Nanobody interface changes against TonB

The site on the energy transducer TonB from Rhodospirillaceae posed a mixed chemical problem: a strand offering backbone hydrogen bonds carried long, positively charged side chains and lay beside a largely nonpolar pocket.

Target sequence: MIRSCARPPYPEGARHRGETGTVILNLKIDASGRLVDRAVVVSSGHARLDTAALNGLARCRFAPATRNGVPEPGWVKLRYVWTLD

Starting nanobody: QVQLQESGGGLVQAGGSLRLSCAASGNISSIYDMGWYRQAPGKERELVASIISRTVTDYADSVKGRFTISRDNAKNTVYLQMNSLKPEDTAVYYCAAIRIERNTFTLFSADSVNYWGQGTQVTVSS

The predicted pose of the binder on its target:
């Protein structure tokens, strides 16, 4: 569970080039809610955007997954949609 | 508002197949990720399959290789093809929609679901 995330800044190089896209990440969250592993599962098509999404996870707080109310480590997928206004 | 209506459930013998459909009001293809959850009596609702960003599919380990999620954007409909059914697949199956939000992270969990269908019963006899 994501408790909160500040929005990562749009990478300047990607904004300048008009790059947009959706990145899917797989995250491992331990029983205390700490992010212990991360990977790109589906690239946005642009490395700058993929890297920015991964780095943006530092701006997030997580809650652990639960099994019958008991916290446990687990993998979870997140989506980030990069769009230019 | 999005309304979701499941159909295609029923009684089937073990080893059989069913195809579930989820018809949605409005255009869901560019606005929502879609998924199927199920809930057996006395158990928590669990994710069965999801289709993320129109293209990425994910499945519960218990159904991999047997179930296939797909969508038909022209019909505004999401499908779950269920093959090689087992008695442990018996549950109420729910269609779910999670709104695509731009420039933010979205978690794929039941707590993030914006709209649920009413559910369709699948019963697999031994």
């Amino acid at each position: 569970m994501i408790r909160s995330c500040a929005r990562p800044p749009y990478p300047e190089g990607a904004r300048h080039r008009g790059e947009t896209g959706t990145v899917i990440l797989n995250l491992k969250i331990d029983a205390s809610g700490r992010l212990v592993d991360r990977a790109v599962v589906v690239s946005s098509g642009h490395a700058r955007l993929d890297t920015a999404a991964l780095n943006g996870l530092a701006r997030c707080r997580f809650a652990p997954a639960t099994r019958n109310g008991v916290p446990e480590p687990g993998w979870v997928k997140l989506r980030y949609v990069w769009t230019l206004d | 508002q999005v309304q979701l209506q499941e159909s295609g459930g029923g009684l089937v013998q073990a080893g059989g197949s069913l195809r579930l459909s989820c018809a949605a009001s409005g255009n869901i293809s560019s606005i929502y990720d879609m998924g199927w959850y199920r809930q057996a009596p006395g158990k928590e609702r669990e994710l069965v399959a999801s289709i993320i960003s129109r293209t990425v599919t994910d499945y519960a380990d218990s159904v991999k290789g047997r179930f296939t999620i797909s969508r038909d954007n022209a019909k505004n409909t999401v499908y779950l093809q269920m093959n090689s059914l087992k008695p442990e697949d018996t549950a109420v199956y729910y269609c779910a929609a999670i709104r695509i939000e731009r420039n933010t992270f979205t978690l794929f969990s039941a707590d993030s679901v914006n709209y649920w269908g009413q559910g369709t019963q699948v019963t697999v006899s031994s």

Every structure and outcome here was computed by a model, and none was tested experimentally. Numbering is sequential along each chain, not by an antibody scheme. Residues belong to the nanobody unless marked as the target's. Each trial changed the incumbent, the best design so far.

Trial 1. N103S shortened a CDR3 residue that hydrogen-bonded to target Y80, V81 and T83. Predicted binding was about the same, and the start remained the incumbent. Serine kept the backbone pairing with target V81 and traded the other bonds for contact with target R7, which may have compensated.

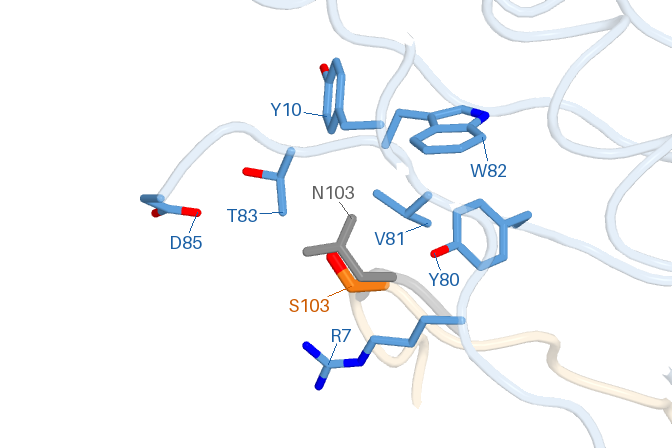
N103S near target R7, V81 and T83, with the old side chain gray, the new one orange and target residues blue. Dashes in these pictures mark polar contacts in a single prediction; the discussion ignores those that don't recur across predictions.

Trial 2. T106R replaced a CDR3 threonine that held target R79 through backbone pairing, another hydrogen bond and packing. The variant was about as likely to bind, by the model, and was not kept. Only the backbone pairing survived, while F105 gained target P8, suggesting that threonine's side chain was dispensable.

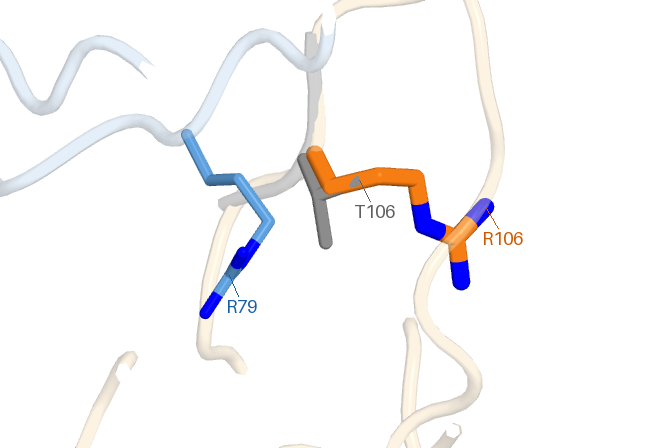
T106R beside target R79.

Trial 3. I52A/L107F/F108D altered a CDR2 contact with target I24 and CDR3 contacts with target M1 and V76 (L107) and K77 to R79 (F108). This gave a poorer predicted binder, which the model could not place reliably. Lost nonpolar packing was a plausible cause.

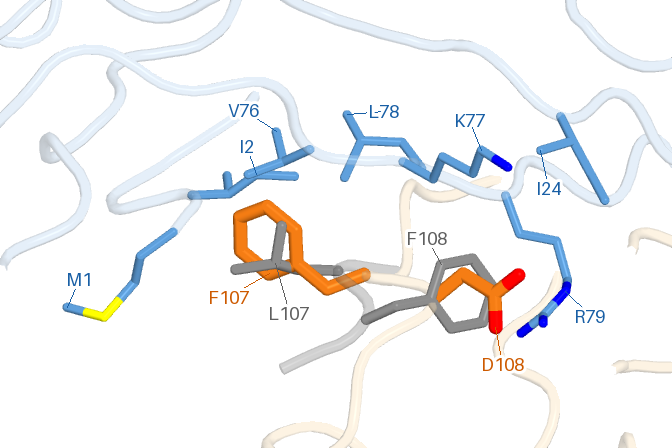
L107F/F108D near target M1, I24 and V76 to R79.

Trial 4. D33N/D58E/N103Y changed the salt-bridge partners of target R79 (D33, in CDR1) and target K77 (D58, in CDR2), plus the asparagine bonded to target V81. The model rated binding far less likely. No dependable pose emerged to show whether lost charge or added bulk was responsible.

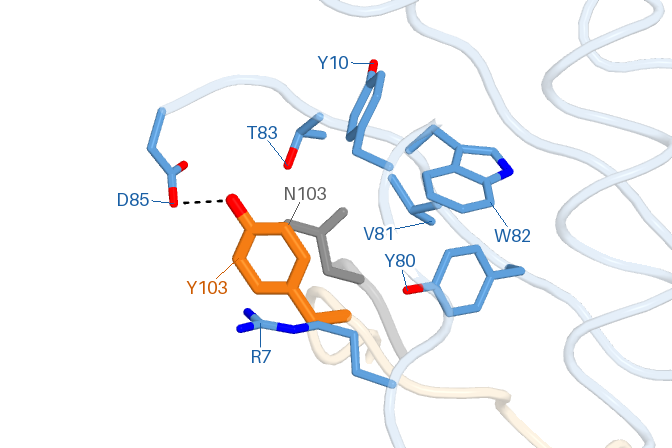
N103Y near target R7 and Y80 to T83.

Trial 5. D33I alone replaced the acid facing target R79 with a hydrocarbon. The result was a poorer predicted binder with an uncertain pose. Isoleucine cannot form a salt bridge, so this isolated change suggested that the charge pair mattered.

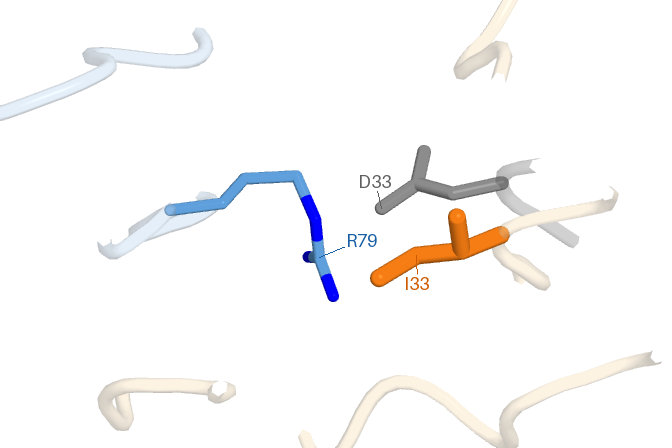
D33I beside target R79.

Trial 6. D58R/R102Y/F108E changed the acid paired with target K77, the CDR3 arginine paired with target D85, and the ring lying across target K77 to R79. A far poorer predicted binder resulted, without a settled pose. Repulsion from target K77 and loss of the ring's packing may both have contributed.

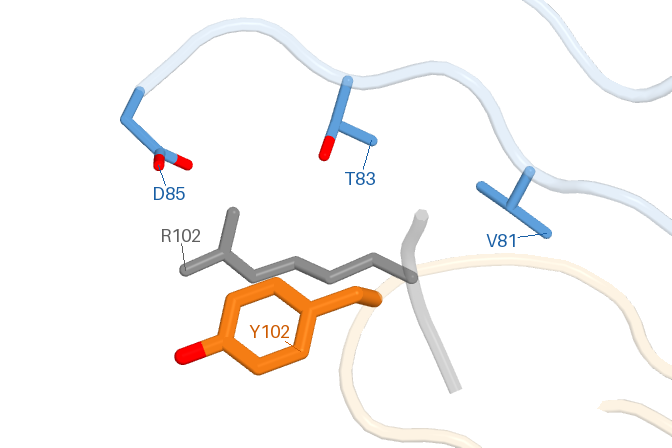
R102Y laid onto the earlier design's pose, near target V81, T83 and D85.

Trial 7. D33E lengthened the acid paired with target R79. Predicted binding held level, so the incumbent stayed. Glutamate kept the salt bridge and packed against that arginine, while nearby contacts shifted. Compared with trial 5, this implied that charge mattered more than length.

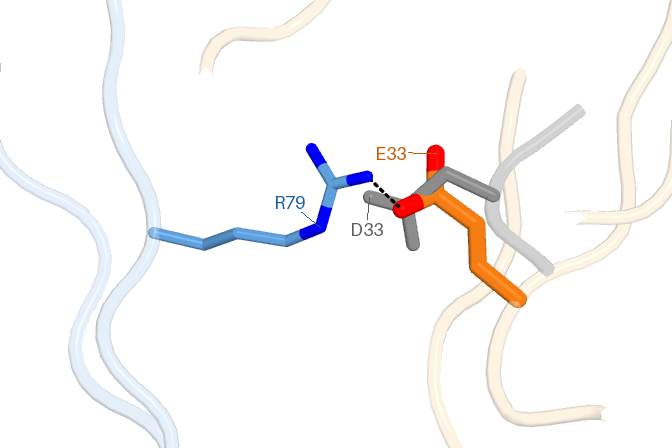
D33E beside target R79.

Trial 8. I52T/N103F/F108L altered contacts with target I24, the stretch around target V81, and target K77 to R79, respectively. By the model, binding was about equally likely, and nothing was carried forward. T52 only grazed target T22, F103 exchanged hydrogen bonds for packing against target R7, and L108 covered target I24, K77 and R79 with its backbone pairing intact. Leucine apparently could stand in for the ring.

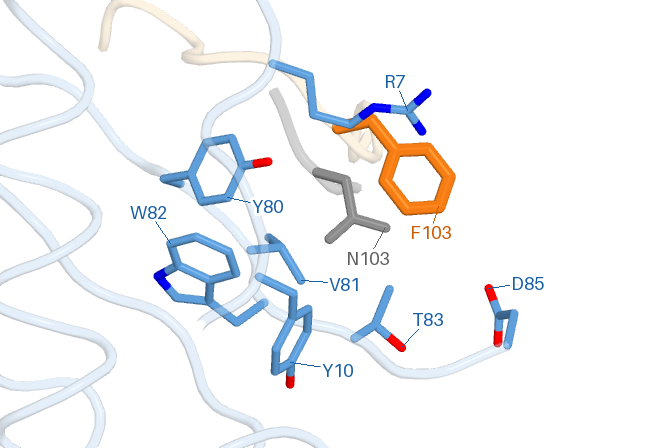
N103F near target R7, Y10 and V81.

Trial 9. I100V/N103L/F105V changed CDR3 residues touching target R79, target V81 and the pocket, respectively. F105 had nestled among target C5, C60, helix residues A53, G56 and L57, and strand residues L78 and Y80. The variant was a much poorer predicted binder. Its pose was unresolved, but valine was probably too small for the pocket.

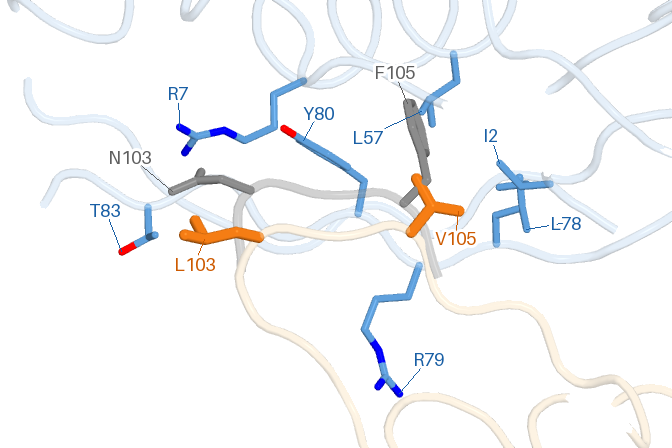
N103L/F105V near target R7, L57, L78 and Y80.

Trial 10. F105V/L107I/F108D changed the pocket residue, the leucine against target M1 and V76, and the ring over target K77 to R79. Binding became less likely, by the model, with no reliable placement. Removing both rings plausibly cost packing, though no single change could be blamed.

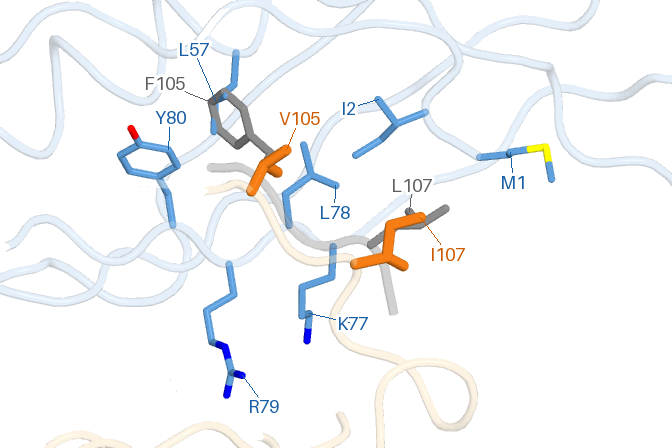
F105V/L107I near target M1, L57 and L78.

Trial 11. D33Y/F105W/T106E replaced two partners of target R79 and enlarged the pocket ring. The outcome was a far poorer predicted binder with no trustworthy pose. The usual salt bridge was no longer possible, and tryptophan may have crowded the pocket.

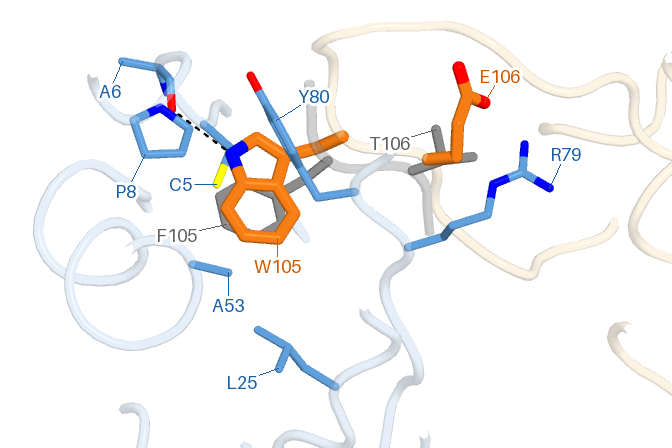
F105W/T106E near target C5, A53, R79 and Y80.

Trial 12. D111F put a ring in place of the CDR3 aspartate resting against target M1. Predicted binding was essentially unchanged, and the variant was set aside. Phenylalanine touched the same methionine, suggesting a contact with little chemical preference.

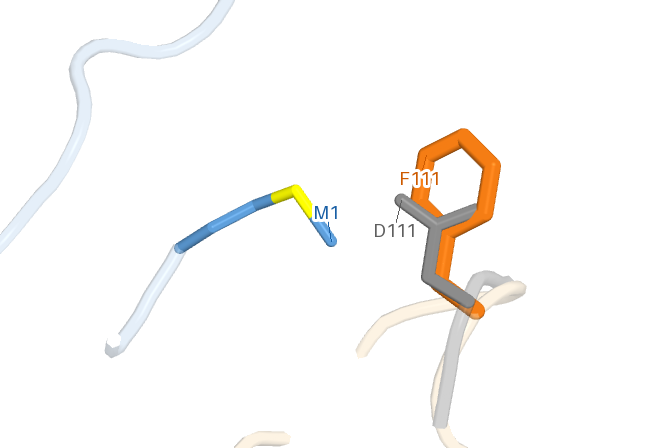
D111F beside target M1.

Trial 13. D33W/F108W/D111M enlarged the residues facing target R79, the strand from target K77 to R79, and target M1. The model judged this variant less likely to bind and left its position uncertain. Losing the acid at 33 could have been enough, so the other changes remained hard to judge.

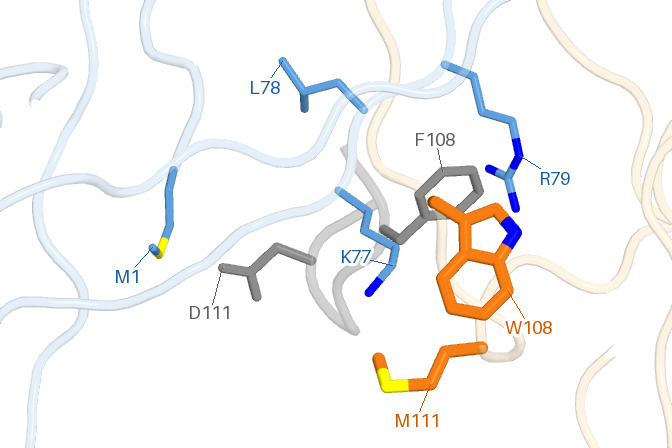
F108W/D111M near target M1 and K77 to R79.

Trial 14. T106Q placed a longer, neutral amide at the threonine bonded to target R79. This made a better predicted binder, which became the incumbent. Q106 kept the backbone pairing and the additional hydrogen bond, which arginine had lost in trial 2. I52, V56 and F105 gained packing against target K77, I24 and P8, respectively, while R99 lost its bond to target R79. The benefit may have come from how the whole interface settled.

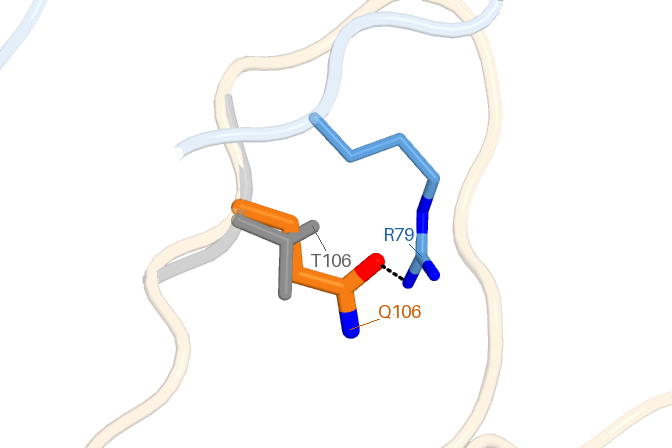
T106Q beside target R79.

Trial 15. D33L/I52E/S53Q changed the acid paired with target R79, the isoleucine against target I24 and K77, and a CDR2 serine that only brushed the target. The variant was a poorer predicted binder than the new incumbent. L33 and E52 scarcely reached the target, Q53 made no lasting contact, and V56 lost target I24 and V42. The missing salt bridge and thinner CDR2 packing were likely causes.

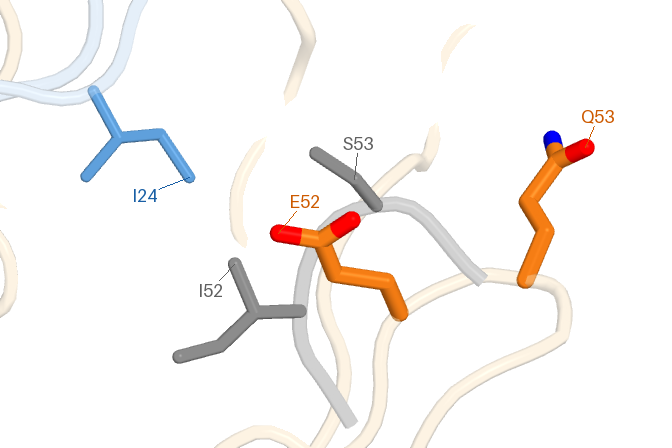
I52E/S53Q near target I24, with the old binder laid onto the new pose.

Trial 16. V56Y/E101W/Q106W put large aromatics at a CDR2 contact with target I24, V42 and K77, a faint CDR3 contact with target R79 and V81, and the glutamine bonded to target R79. Binding was far less likely, by the model. Crowding was possible, but there was no reliable pose to confirm it.

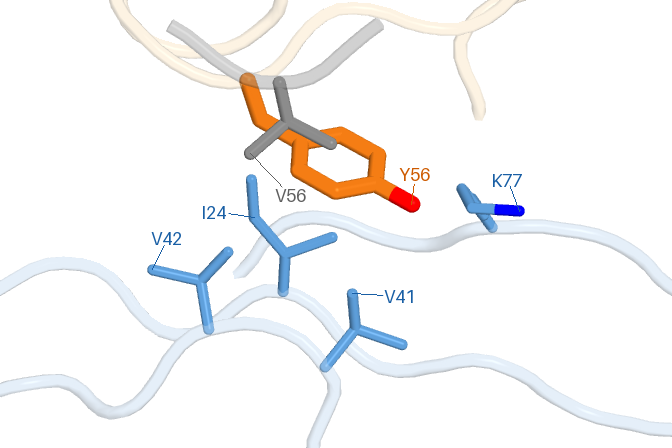
V56Y near target I24, V42 and K77.

Trial 17. D33E/R102P/L107Q changed the acid at target R79, the arginine then resting on target V81 and T83, and the leucine against target M1, I2, V76 and L78. A better predicted binder emerged and took over as incumbent. E33 added packing to the salt bridge, P102 kept target T83, and Q107 hydrogen-bonded to the backbone of target M1 and I2. Since D33E had earlier been neutral, those bonds or loop stiffening by proline may have helped, though neither was isolated.

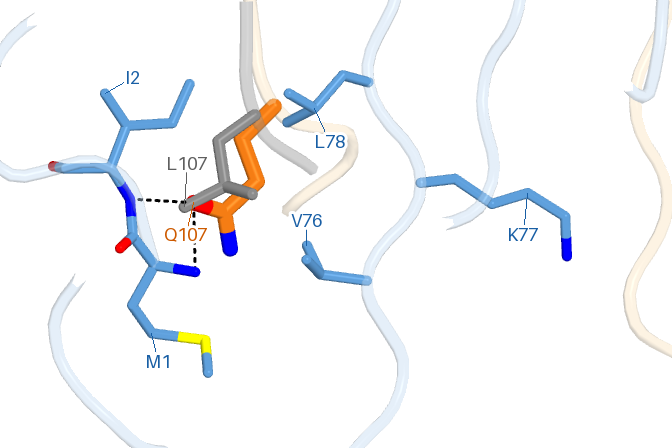
L107Q near target M1, I2, V76 and L78.

Trial 18. D58N/F105Y/Q107L neutralized an acid that by then only packed against target K77, added a hydroxyl to the pocket ring, and reverted the glutamine bonded to target M1 and I2. The model found this variant more likely to bind, making it the incumbent. Y105 kept the pocket contacts, reached target L25 and hydrogen-bonded to the backbone of target A53 and L57. N58 hydrogen-bonded to target K77 and touched target I24, while L107 packed against target M1, I2 and L78. Satisfying a hydroxyl within the pocket plausibly helped, but the credit could not be divided.

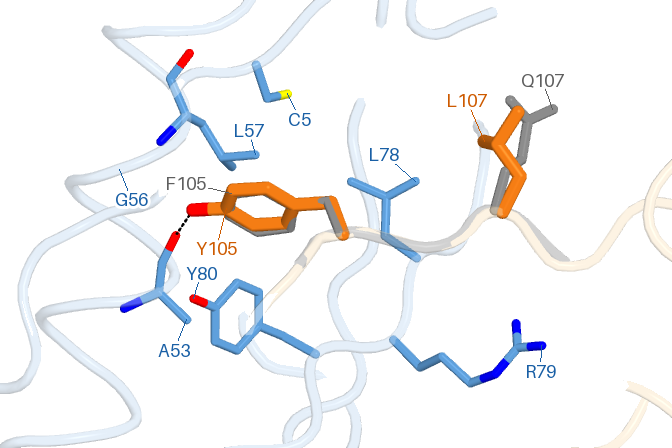
F105Y/Q107L near target A53, L57, L78 and Y80.

Trial 19. I31R/E33D/N103G changed a CDR1 residue without steady target contact, the acid at target R79, and the asparagine bonded to target R7, Y80, V81 and T83. This was a poorer predicted binder and was dropped. R31 found no stable partner and D33 kept the salt bridge. G103 retained only its pairing with target V81, and F108 lost its pairing with target K77. Glycine may have loosened CDR3.

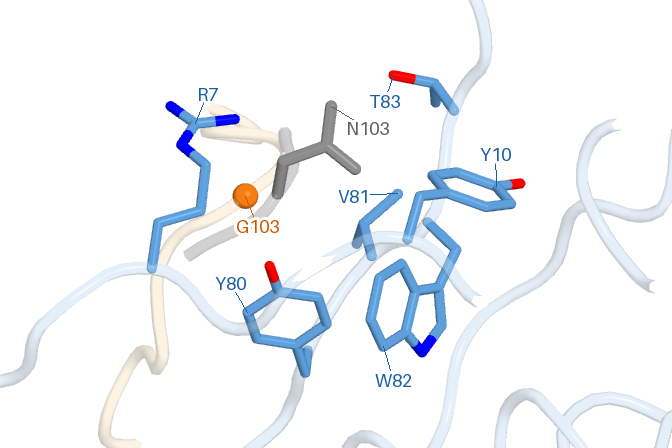
N103G near target R7, Y80, V81 and T83.

The best design came from trial 18. It carried D33E/D58N/R102P/F105Y/T106Q and was a far better predicted binder than the start, with a confidently modelled interface.

Final nanobody: QVQLQESGGGLVQAGGSLRLSCAASGNISSIYEMGWYRQAPGKERELVASIISRTVTNYADSVKGRFTISRDNAKNTVYLQMNSLKPEDTAVYYCAAIRIEPNTYQLFSADSVNYWGQGTQVTVSS

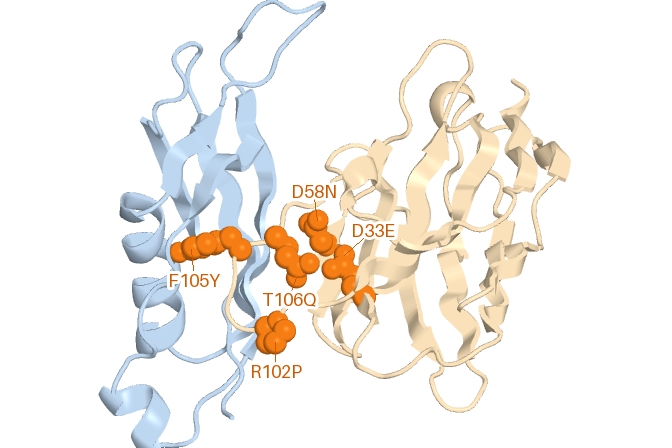
The final complex, with the target pale blue, the binder pale orange and side chains that differ from the start as orange spheres.

The predictions favored a CDR3 that paired its backbone with the target strand, through positions 103, 106 and 108 opposite target V81, R79 and K77. They favored an acid at 33 for target R79, and phenylalanine or tyrosine at 105 for the pocket, with tyrosine also bonding to the helix backbone. Glutamine at 106 was the only gain traced to a single change. Phenylalanine or leucine suited 108, while moderate nonpolar side chains at 52, 56 and 107 completed the packing. Asparagine at 58 and proline at 102 were supported only in combinations, and 103 and 111 tolerated some variety.

The predictions argued most directly against removing the acid at 33. On the weaker evidence of combined changes, they also disfavored valine or tryptophan at 105, acids at 108, glycine at 103 and several bulky aromatics added at once.